# Side-chain swaps in a nanobody against a B3 domain-containing protein

The target was a B3 domain-containing protein from Ericales.

Target sequence: MDDLNYAPQEPEMWPVSKVLTSSDTSISNAKLHFPKHPFQDRVVEQMGADQKRTLNTDSFRLVVQVVDNDTNEHREMILTNVGCGYNLSSMWGEVIRKKNLKAKQVIRVRWADDCLHFTVPPQSD

Starting nanobody, numbered sequentially along the chain: QVQLQESGGGLVQAGGSLRLSCAASGNSFSLRFSGWYRQAPGKEREFVAAILKSGGTDYADSVKGRFTISRDNAKNTVYLQMNSLKPEDTAVYYCASLNLNYWGQGTQVTVSS

In silico complex, binder last:
């Protein structure tokens, strides 16, 4: 039996959660938006200095490795600082399609091992 | 050791077209994911276009519909097709790896009225 003492607690494991909007799940929009807080404090601040510099340079794009923890699929995506928050784009539309994402589902994210990890747990509410 | 070499820059009339190329030398680097940036005199370097390993692309709003990034994997070369050029496109254009660790020397594009 796996030991529950080694399983991360939900809040510490996934420091950022967001309820997906209609915009986040629009195939034509194909972007996931994170409001500045807590994403900046709990994800961006964990990045390397060069990555943070890139995100804080106007008109620059940061390429990030994105890991779907439900399927273990890895994708490159583009993260952009848009002032009021951050947009994850390029290949996000594929995630919407493959996972059949809908508004009101919850996405949870963390930064680990130089990757942006996410999960979309089954809706329990 | 990785070297990126841009080519295809030059002088062109407004409304004209140019195609830039970026080739990587050596076997230790792949251009399956790279981008173009540009810098006009007195301005900060800015993003123009990127192509990801998957083939996904991204463009600055100022060039959408006019510029097209593409890749020839056999030649390890990335292209930037620039159509409907405007004087405000005048800049040194740089090829870069998308992690921005490697940059070419740049190629000058000058668009005259």
């Amino acid at each position: 039996m796996d030991d529950l003492n080694y399983a991360p607690q939900e809040p510490e494991m996934w420091p950022v959660s967001k309820v997906l909007t209609s915009s986040d799940t629009s195939i034509s929009n194909a972007k996931l938006h994170f409001p500045k807080h807590p994403f900046q404090d709990r994800v961006v601040e964990q990045m390397g200095a060069d990555q943070k510099r890139t995100l804080n340079t106007d008109s620059f794009r940061l390429v990030v490795q994105v890991v779907d923890n439900d399927t273990n699929e890895h994708r490159e995506m583009i993260l952009t600082n848009v002032g009021c928050g951050y947009n994850l784009s390029s290949m996000w539309g594929e995630v919407i399609r493959k996972k059949n994402l809908k508004a009101k589902q919850v996405i949870r994210v963390r930064w680990a091992d130089d990757c942006l990890h996410f999960t979309v747990p089954p809706q329990s509410d | 050791q990785v070297q990126l070499q841009e080519s295809g820059g030059g002088l062109v009339q407004a409304g004209g077209s140019l195609r830039l190329s970026c080739a990587a030398s050596g076997n230790s680097f792949s251009l399956r994911f790279s981008g173009w940036y540009r810098q006009a005199p007195g301005k900060e370097r800015e993003f123009v276009a990127a192509i990801l390993k998957s083939g996904g692309t991204d463009y600055a709003d100022s060039v959408k519909g006019r510029f097209t990034i593409s890749r020839d994997n056999a030649k390890n070369t990335v292209y930037l097709q620039m159509n409907s050029l405007k004087p405000e496109d005048t800049a040194v254009y740089y090829c870069a790896s998308l992690n921005l660790n490697y940059w070419g020397q740049g190629t000058q594009v000058t668009v005259s009225s």

All structures and binding outcomes described here were computed rather than measured.

## 1. Phe33Tyr

The first mutant added a hydroxyl to Phe33, a binder CDR1 residue that only grazed target Glu76. The Phe33Tyr variant was predicted to show weaker binding than the starting design, which remained the running best. It could not be placed reliably on the target, so no contacts explained the loss.

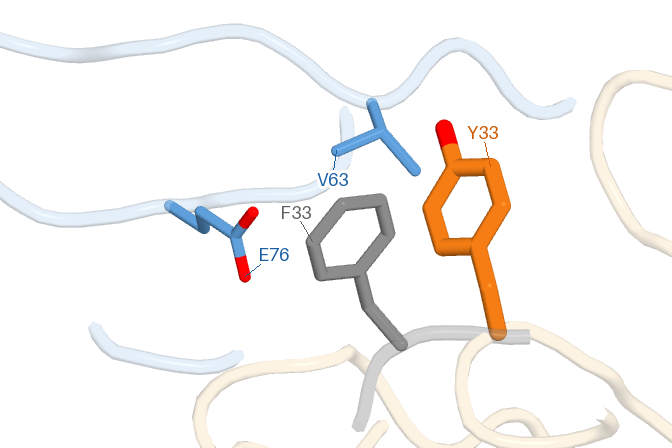
Phe33Tyr near target Val63 and Glu76, with the old side chain in gray, the new one in orange and target residues in blue. In every panel, a dashed line is a polar contact in that particular model; the discussion ignores those that don't recur across predictions.

## 2. Leu52Ile/Asp58Trp/Leu100Phe

In CDR2, Leu52 lay against target Val63, Glu76 and Ile78, while Asp58 formed a salt bridge with target Arg61 and touched Ile78. Leu100 in CDR3 rested on target Phe60. For the three swaps together, the computed call was far worse. No dependable pose emerged; tryptophan cannot form the salt bridge, a plausible but unisolated cause.

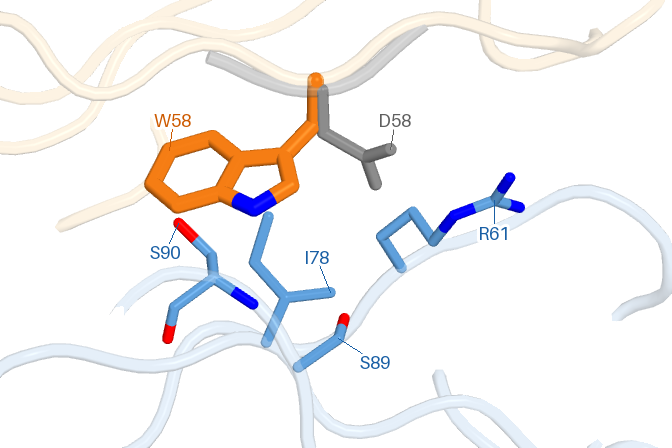
Asp58Trp laid onto the earlier pose, beside target Arg61, Ile78, Ser89 and Ser90.

## 3. Phe33Gly/Gly56Asp

Binder Phe33 and Gly56 made only glancing contact with target Glu76 and Ser90, respectively. It seemed from the prediction that this mutant bound more strongly than the running best, and both swaps were kept. Gly33 had no lasting contact, whereas Asp56 hydrogen-bonded to target Ser90 and the Met91 backbone and leaned against Met91. Binder Phe47 gained a backbone hydrogen bond to target Ser59. The new polar anchor probably helped, although removing the ring may have contributed.

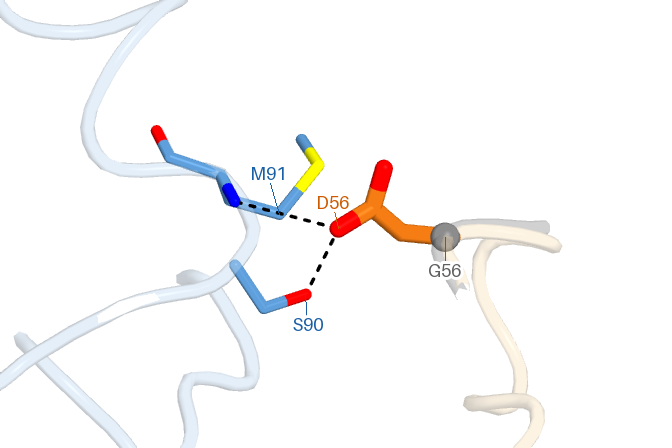
Gly56Asp beside target Ser90 and Met91.

## 4. Leu52Gln/Asp56Ser/Leu98Tyr

These swaps replaced Leu52, on target Val63, Glu76 and Ile78; Asp56, bonded to target Ser90 and Met91; and CDR3 residue Leu98, also on Val63. When introduced into this binder, they were predicted to impair binding severely. The mutant's placement was uncertain, and the loss could not be assigned to any one swap.

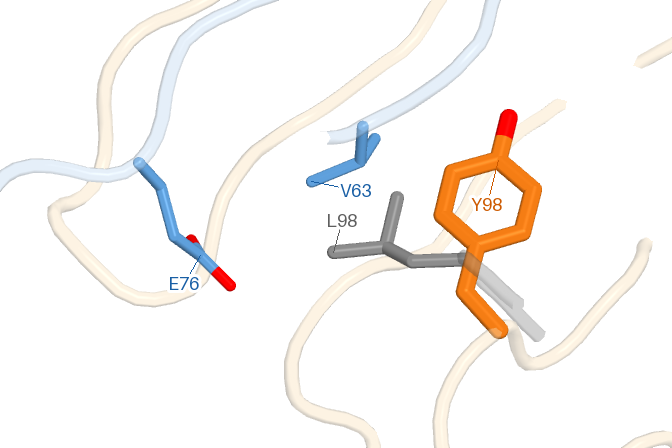
Leu98Tyr superimposed on the earlier pose, near target Val63 and Glu76.

## 5. Arg32Leu

Arg32 in CDR1 had no persistent contact with the target. The Arg32Leu variant was expected to show stronger binding than the running best, and it was carried forward. Leucine made no persistent contact either, so the contacts did not explain why exchanging a positive charge for a hydrophobic group helped.

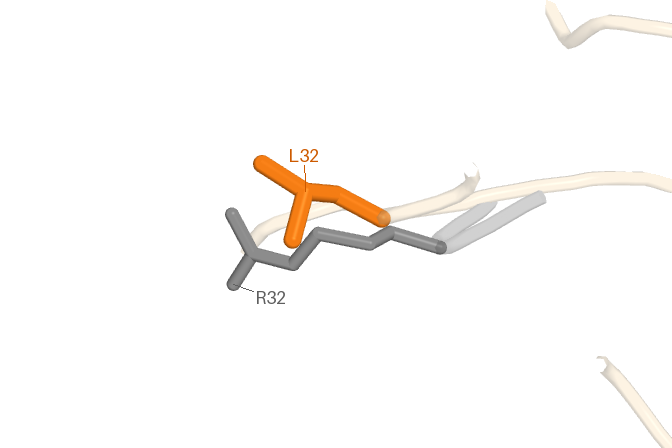
Arg32Leu, with no target residue close enough to be drawn.

## 6. Ser34Trp/Lys53Arg/Asp58Glu

Ser34 in CDR1 had no regular target partner. Lys53 in CDR2 touched target Glu76 and made a backbone hydrogen bond to it, while Asp58 engaged target Arg61 and Ile78. The modelled call on this mutant was far worse. All three side chains grew, but without a trustworthy pose, crowding remained conjecture.

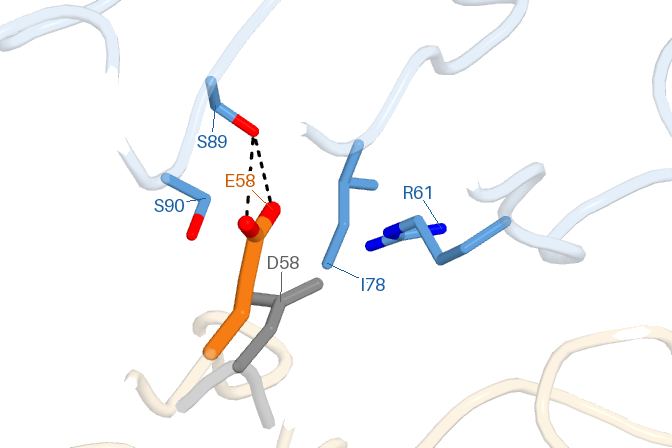
Asp58Glu near target Arg61, Ile78, Ser89 and Ser90.

## 7. Lys53Arg/Asp58Glu

Two charge-preserving swaps recurred without the tryptophan, at Lys53 (on target Glu76) and Asp58 (on target Arg61 and Ile78). In the prediction, this variant appeared to bind far less strongly than the running best.

Both residues retained their contacts. Binder Arg53 added a salt bridge to target Glu76, and Glu58 and Tyr37 added hydrogen bonds to target Ser89 and the Arg61 backbone, respectively. However, binder Ser54 and Asp56 no longer nestled against target Met91 and Ser90. The longer side chains may have displaced this part of CDR2.

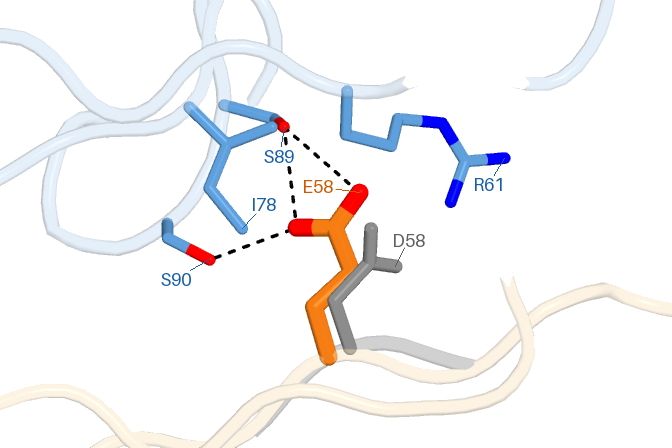
Asp58Glu among target Arg61, Ile78, Ser89 and Ser90.

## 8. Leu52Val/Asp58Glu

Leu52, on target Val63, Glu76 and Ile78, was shortened, and Asp58, on target Arg61 and Ile78, was again lengthened. Introduced together, the swaps greatly impaired predicted binding. Glu58 kept those partners and reached target Ser89, but the pose moved, Val52 lacked the Val63 contact, and binder Phe47 lost a backbone hydrogen bond to target Ser59. Maintaining the salt bridge with a longer acid perhaps pushed the binder out of register.

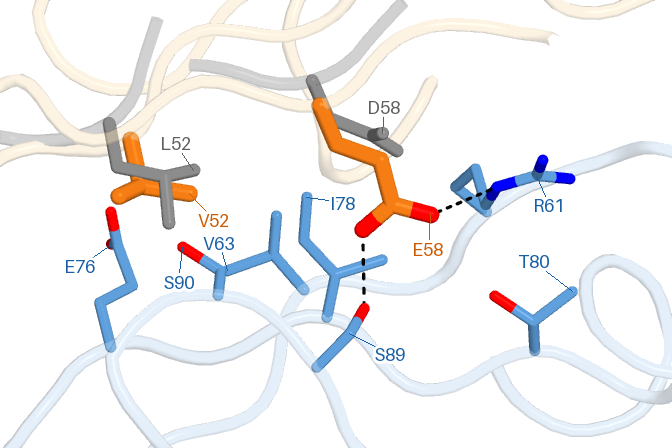
Leu52Val/Asp58Glu with target Arg61, Val63, Glu76, Ile78, Thr80, Ser89 and Ser90.

## 9. Lys53His/Leu100Phe

Rings replaced Lys53, which touched and backbone-bonded to target Glu76, and Leu100, which met target Phe60. The variant was predicted to show much weaker binding than the running best. It gave no reliable pose, like the earlier mutant containing Leu100Phe. A rigid ring may fit poorly beside Phe60, although that swap was not isolated.

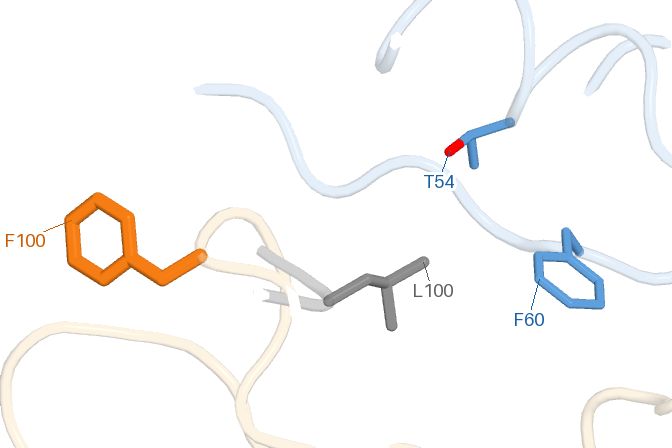
Leu100Phe laid onto the earlier pose, near target Thr54 and Phe60.

## 10. Phe29Ser/Leu52Val

Phe29 in CDR1 had no stable target contact, whereas Leu52 spanned target Val63, Glu76 and Ile78. The computed call was better, and this mutant became the running best.

Val52 kept Val63 and Ile78 but released Glu76. Binder Leu32 now reached target Gln65 and Glu76, and framework Tyr37 hydrogen-bonded to the target Arg61 backbone. In exchange, binder Lys53 lost its backbone bond, and Asp56 and Asp58 ceased to pack against target Met91 and Ile78. The smaller residues may have let CDR1 settle closer. Valine's acceptance here also pointed to Asp58Glu as the liability in mutant 8.

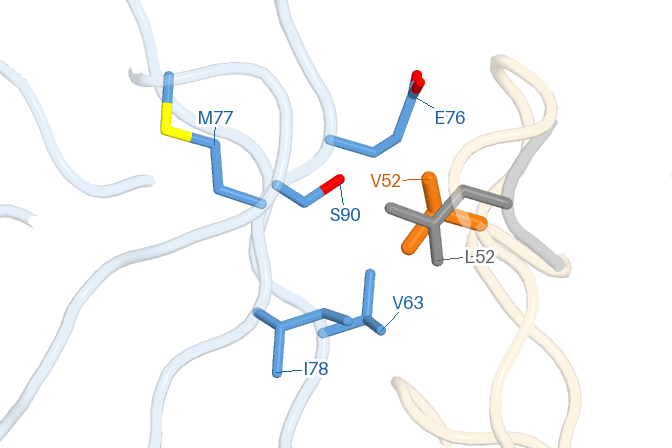
Leu52Val among target Val63, Glu76, Met77, Ile78 and Ser90.

## 11. Ala50Ser/Asp56Ala/Asn99Ser

In CDR2, Ala50 brushed target Ile78 and Asp56 hydrogen-bonded to target Ser90; Asn99 in CDR3 lay on target Val63. It seemed from the modelling that the mutant bound far less strongly than the running best. Its pose was unresolved. Alanine's side chain cannot hydrogen-bond to Ser90, which may account for part of the loss.

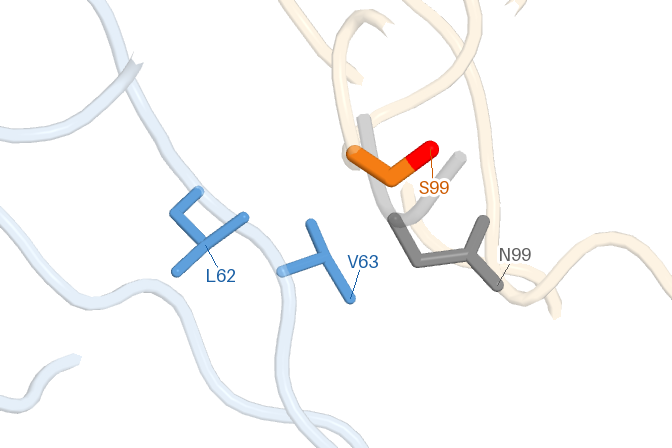
Asn99Ser overlaid on the earlier pose, beside target Leu62 and Val63.

## 12. Leu32Ile/Val52Arg

Binder Leu32 touched target Gln65 and Glu76, and Val52 covered target Val63 and Ile78. When introduced into this binder, the swaps were predicted to impair binding sharply.

Arg52 formed a salt bridge with target Glu76 and hydrogen bonds to its backbone and to Ser90, while Ile32 met target Val63 and Glu76. The binder moved, however: framework Glu44 and Arg45 paired with target Arg53 and Asp50, and Tyr37 and Arg45 left target Phe60. The new charge pairs apparently did not repay the lost framework packing.

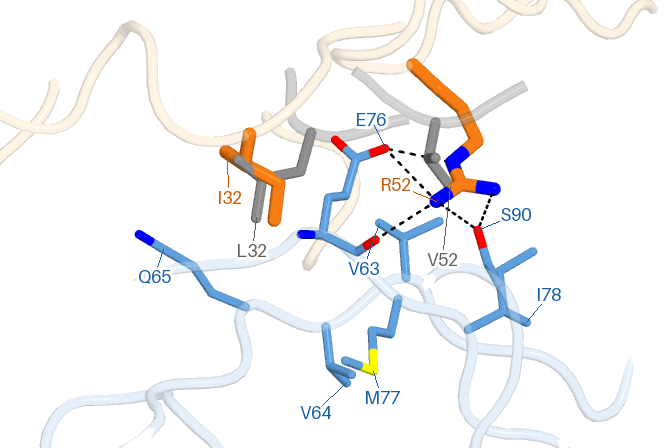
Leu32Ile/Val52Arg with target Val63, Val64, Gln65, Glu76, Met77, Ile78 and Ser90.

## 13. Lys53Arg

Lys53, still resting against target Glu76, was now swapped alone. The variant was expected to show binding on par with the running best and was not kept. Arginine added a salt bridge to Glu76, perhaps offset by the cost of shedding water. Although the background had changed, this result further implicated Asp58Glu in mutant 7.

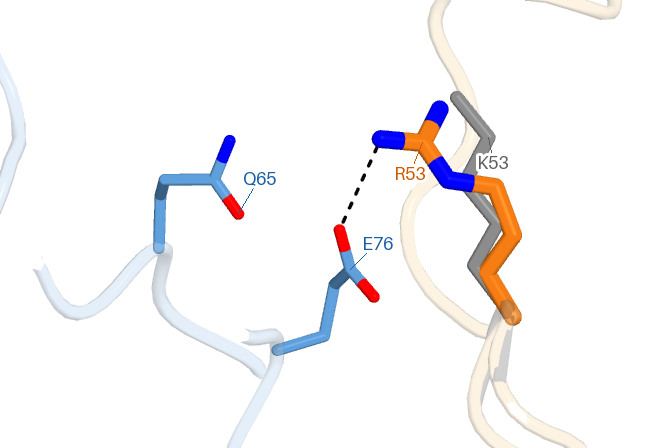
Lys53Arg beside target Gln65 and Glu76.

## 14. Leu32Pro/Tyr59Phe

Binder Leu32 lay against target Gln65 and Glu76, and Tyr59 in CDR2 scarcely reached target Arg61. The predicted call for the pair was far worse. No credible placement was found. Proline may have distorted CDR1, although the missing tyrosine hydroxyl could also have mattered.

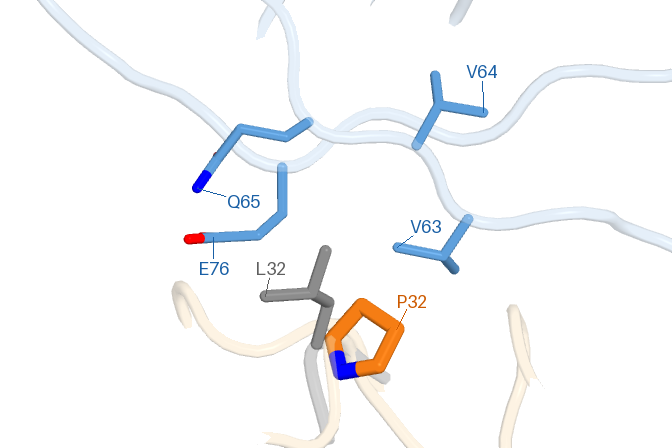
Leu32Pro laid onto the earlier pose, near target Val63, Val64, Gln65 and Glu76.

## 15. Ser54Thr

This swap added a methyl group to Ser54, a CDR2 residue sitting against target Met91. As modelled, the variant seemed to bind less strongly than the running best. Threonine only skimmed target Glu76 and Met91, suggesting that branching next to the backbone hindered a close approach.

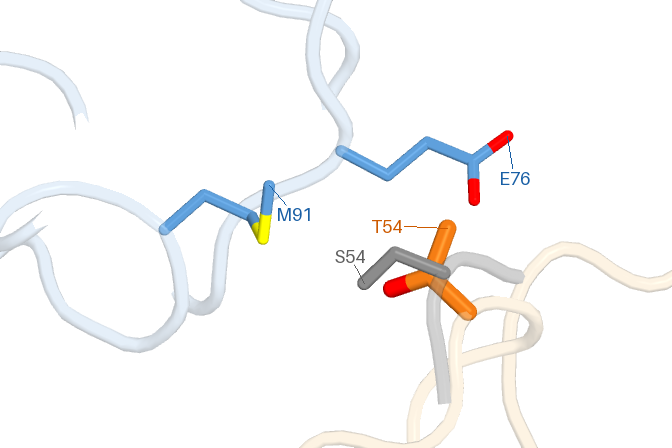
Ser54Thr near target Glu76 and Met91.

## 16. Leu98Asn

Binder Leu98 held target Val63 through both packing and a hydrogen bond between backbones. When introduced alone, Leu98Asn greatly impaired computed binding. Asparagine still touched Val63, but the backbone bond disappeared and the pose changed. Despite a new salt bridge from binder Arg45 to target Asp50, Leu32 left target Gln65 and Glu76, and Tyr37 left target Phe60. A nonpolar side chain probably helped hold CDR3 against the target strand.

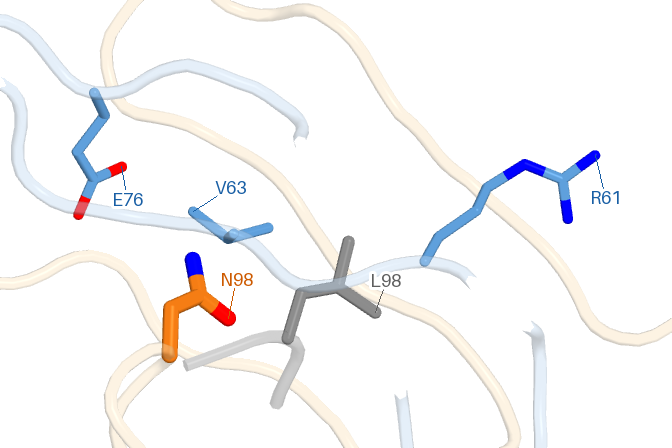
Leu98Asn with target Arg61, Val63 and Glu76.

## 17. Ser30Arg/Ser54Asn/Asn101Leu

Ser30 in CDR1 had no sustained contact, Ser54 touched target Met91, and Asn101 in CDR3 touched and hydrogen-bonded to target Asp50. The variant was predicted to show stronger binding than the running best, and all three swaps were kept.

Arg30 found no steady partner. Asn54 retained Met91 and added hydrogen bonds to target Ser90 and the Glu76 backbone, while Leu101 traded the hydrogen bond for packing across target Asp50, Gln51 and Leu62. Binder Phe47 lost a backbone bond to target Ser59, and Val52 and Lys53 released target Val63 and Glu76. The amide's reach and the leucine's broader surface may both have outweighed these losses.

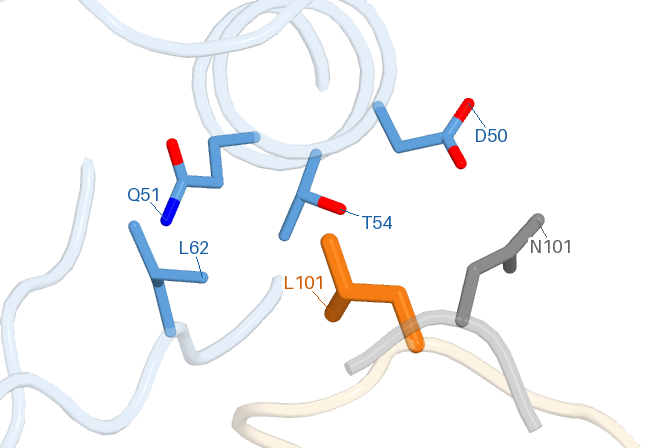
Asn101Leu among target Asp50, Gln51, Thr54 and Leu62.

## 18. Asn99Phe

An aromatic ring replaced Asn99, which lay against target Val63. For Asn99Phe, the computed call was far worse. The complex could not be modelled with confidence, but the ring was possibly too bulky for this site, despite its hydrophobic neighbour.

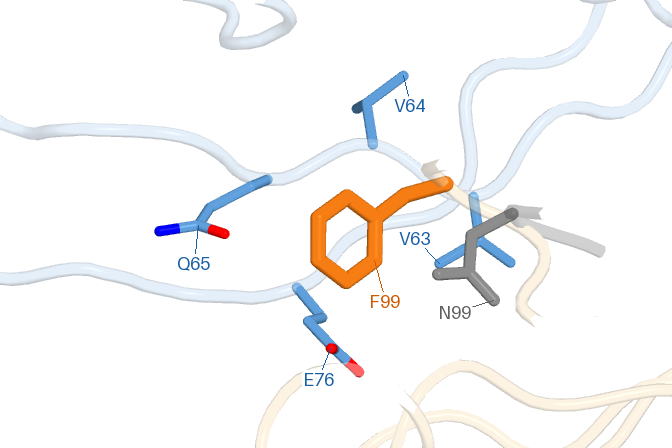
Asn99Phe near target Val63, Val64, Gln65 and Glu76.

## 19. Asn54Ser/Asp56Glu/Leu101Gly

Binder Asn54 engaged target Glu76, Ser90 and Met91, Asp56 bonded to Ser90, and Leu101 covered target Asp50, Gln51 and Leu62. It seemed from the prediction that this mutant bound less strongly than the running best. Ser54 made only marginal contact, Glu56 touched target Ser90 and Met91 without hydrogen bonding, and Gly101 had no lasting partner. The contacts that binder Phe47, Val52 and Lys53 had lost in mutant 17 returned, apparently without compensating.

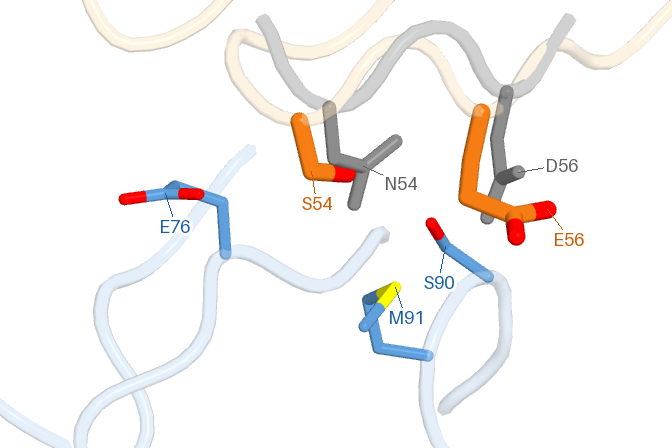
Asn54Ser/Asp56Glu beside target Glu76, Ser90 and Met91.

## The resulting design and the target's preferences

The overall best was mutant 17, carrying Phe29Ser/Ser30Arg/Arg32Leu/Phe33Gly/Leu52Val/Ser54Asn/Gly56Asp/Asn101Leu. It was predicted to bind far better than the starting design, with a confidently modelled interface.

Final sequence: QVQLQESGGGLVQAGGSLRLSCAASGNSSRLLGSGWYRQAPGKEREFVAAIVKNGDTDYADSVKGRFTISRDNAKNTVYLQMNSLKPEDTAVYYCASLNLLYWGQGTQVTVSS

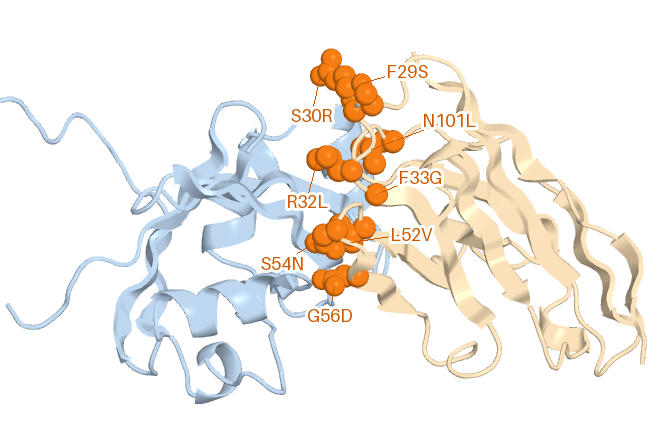
The whole final complex, with the target in pale blue, the binder in pale orange and side chains that differ from the start as orange spheres.

The predictions favored a binder whose framework Tyr37, Arg45 and Trp103 surrounded target Phe60, with Phe47 against target Ser59 and Arg61. Aliphatic residues suited the neighbouring surface: Leu98 on target Val63, Val52 on target Ile78, Leu32 on target Gln65 and Glu76, and Leu101 on target Asp50, Gln51 and Leu62. In CDR2, they favored short polar side chains, with Asn54 and Asp56 bonding to target Ser90 and Asp58 pairing with target Arg61. Several of these preferences rested on combined swaps, and the framework was never varied.

The predictions disfavored tyrosine at binder position 33, threonine at 54, asparagine at 98 and phenylalanine at 99. From combined swaps only, they also argued against proline at 32, arginine at 52, a larger residue at 58 and phenylalanine at 100. Overall, they favored preserving the fit around target Phe60, Val63 and Ser90 over adding salt bridges.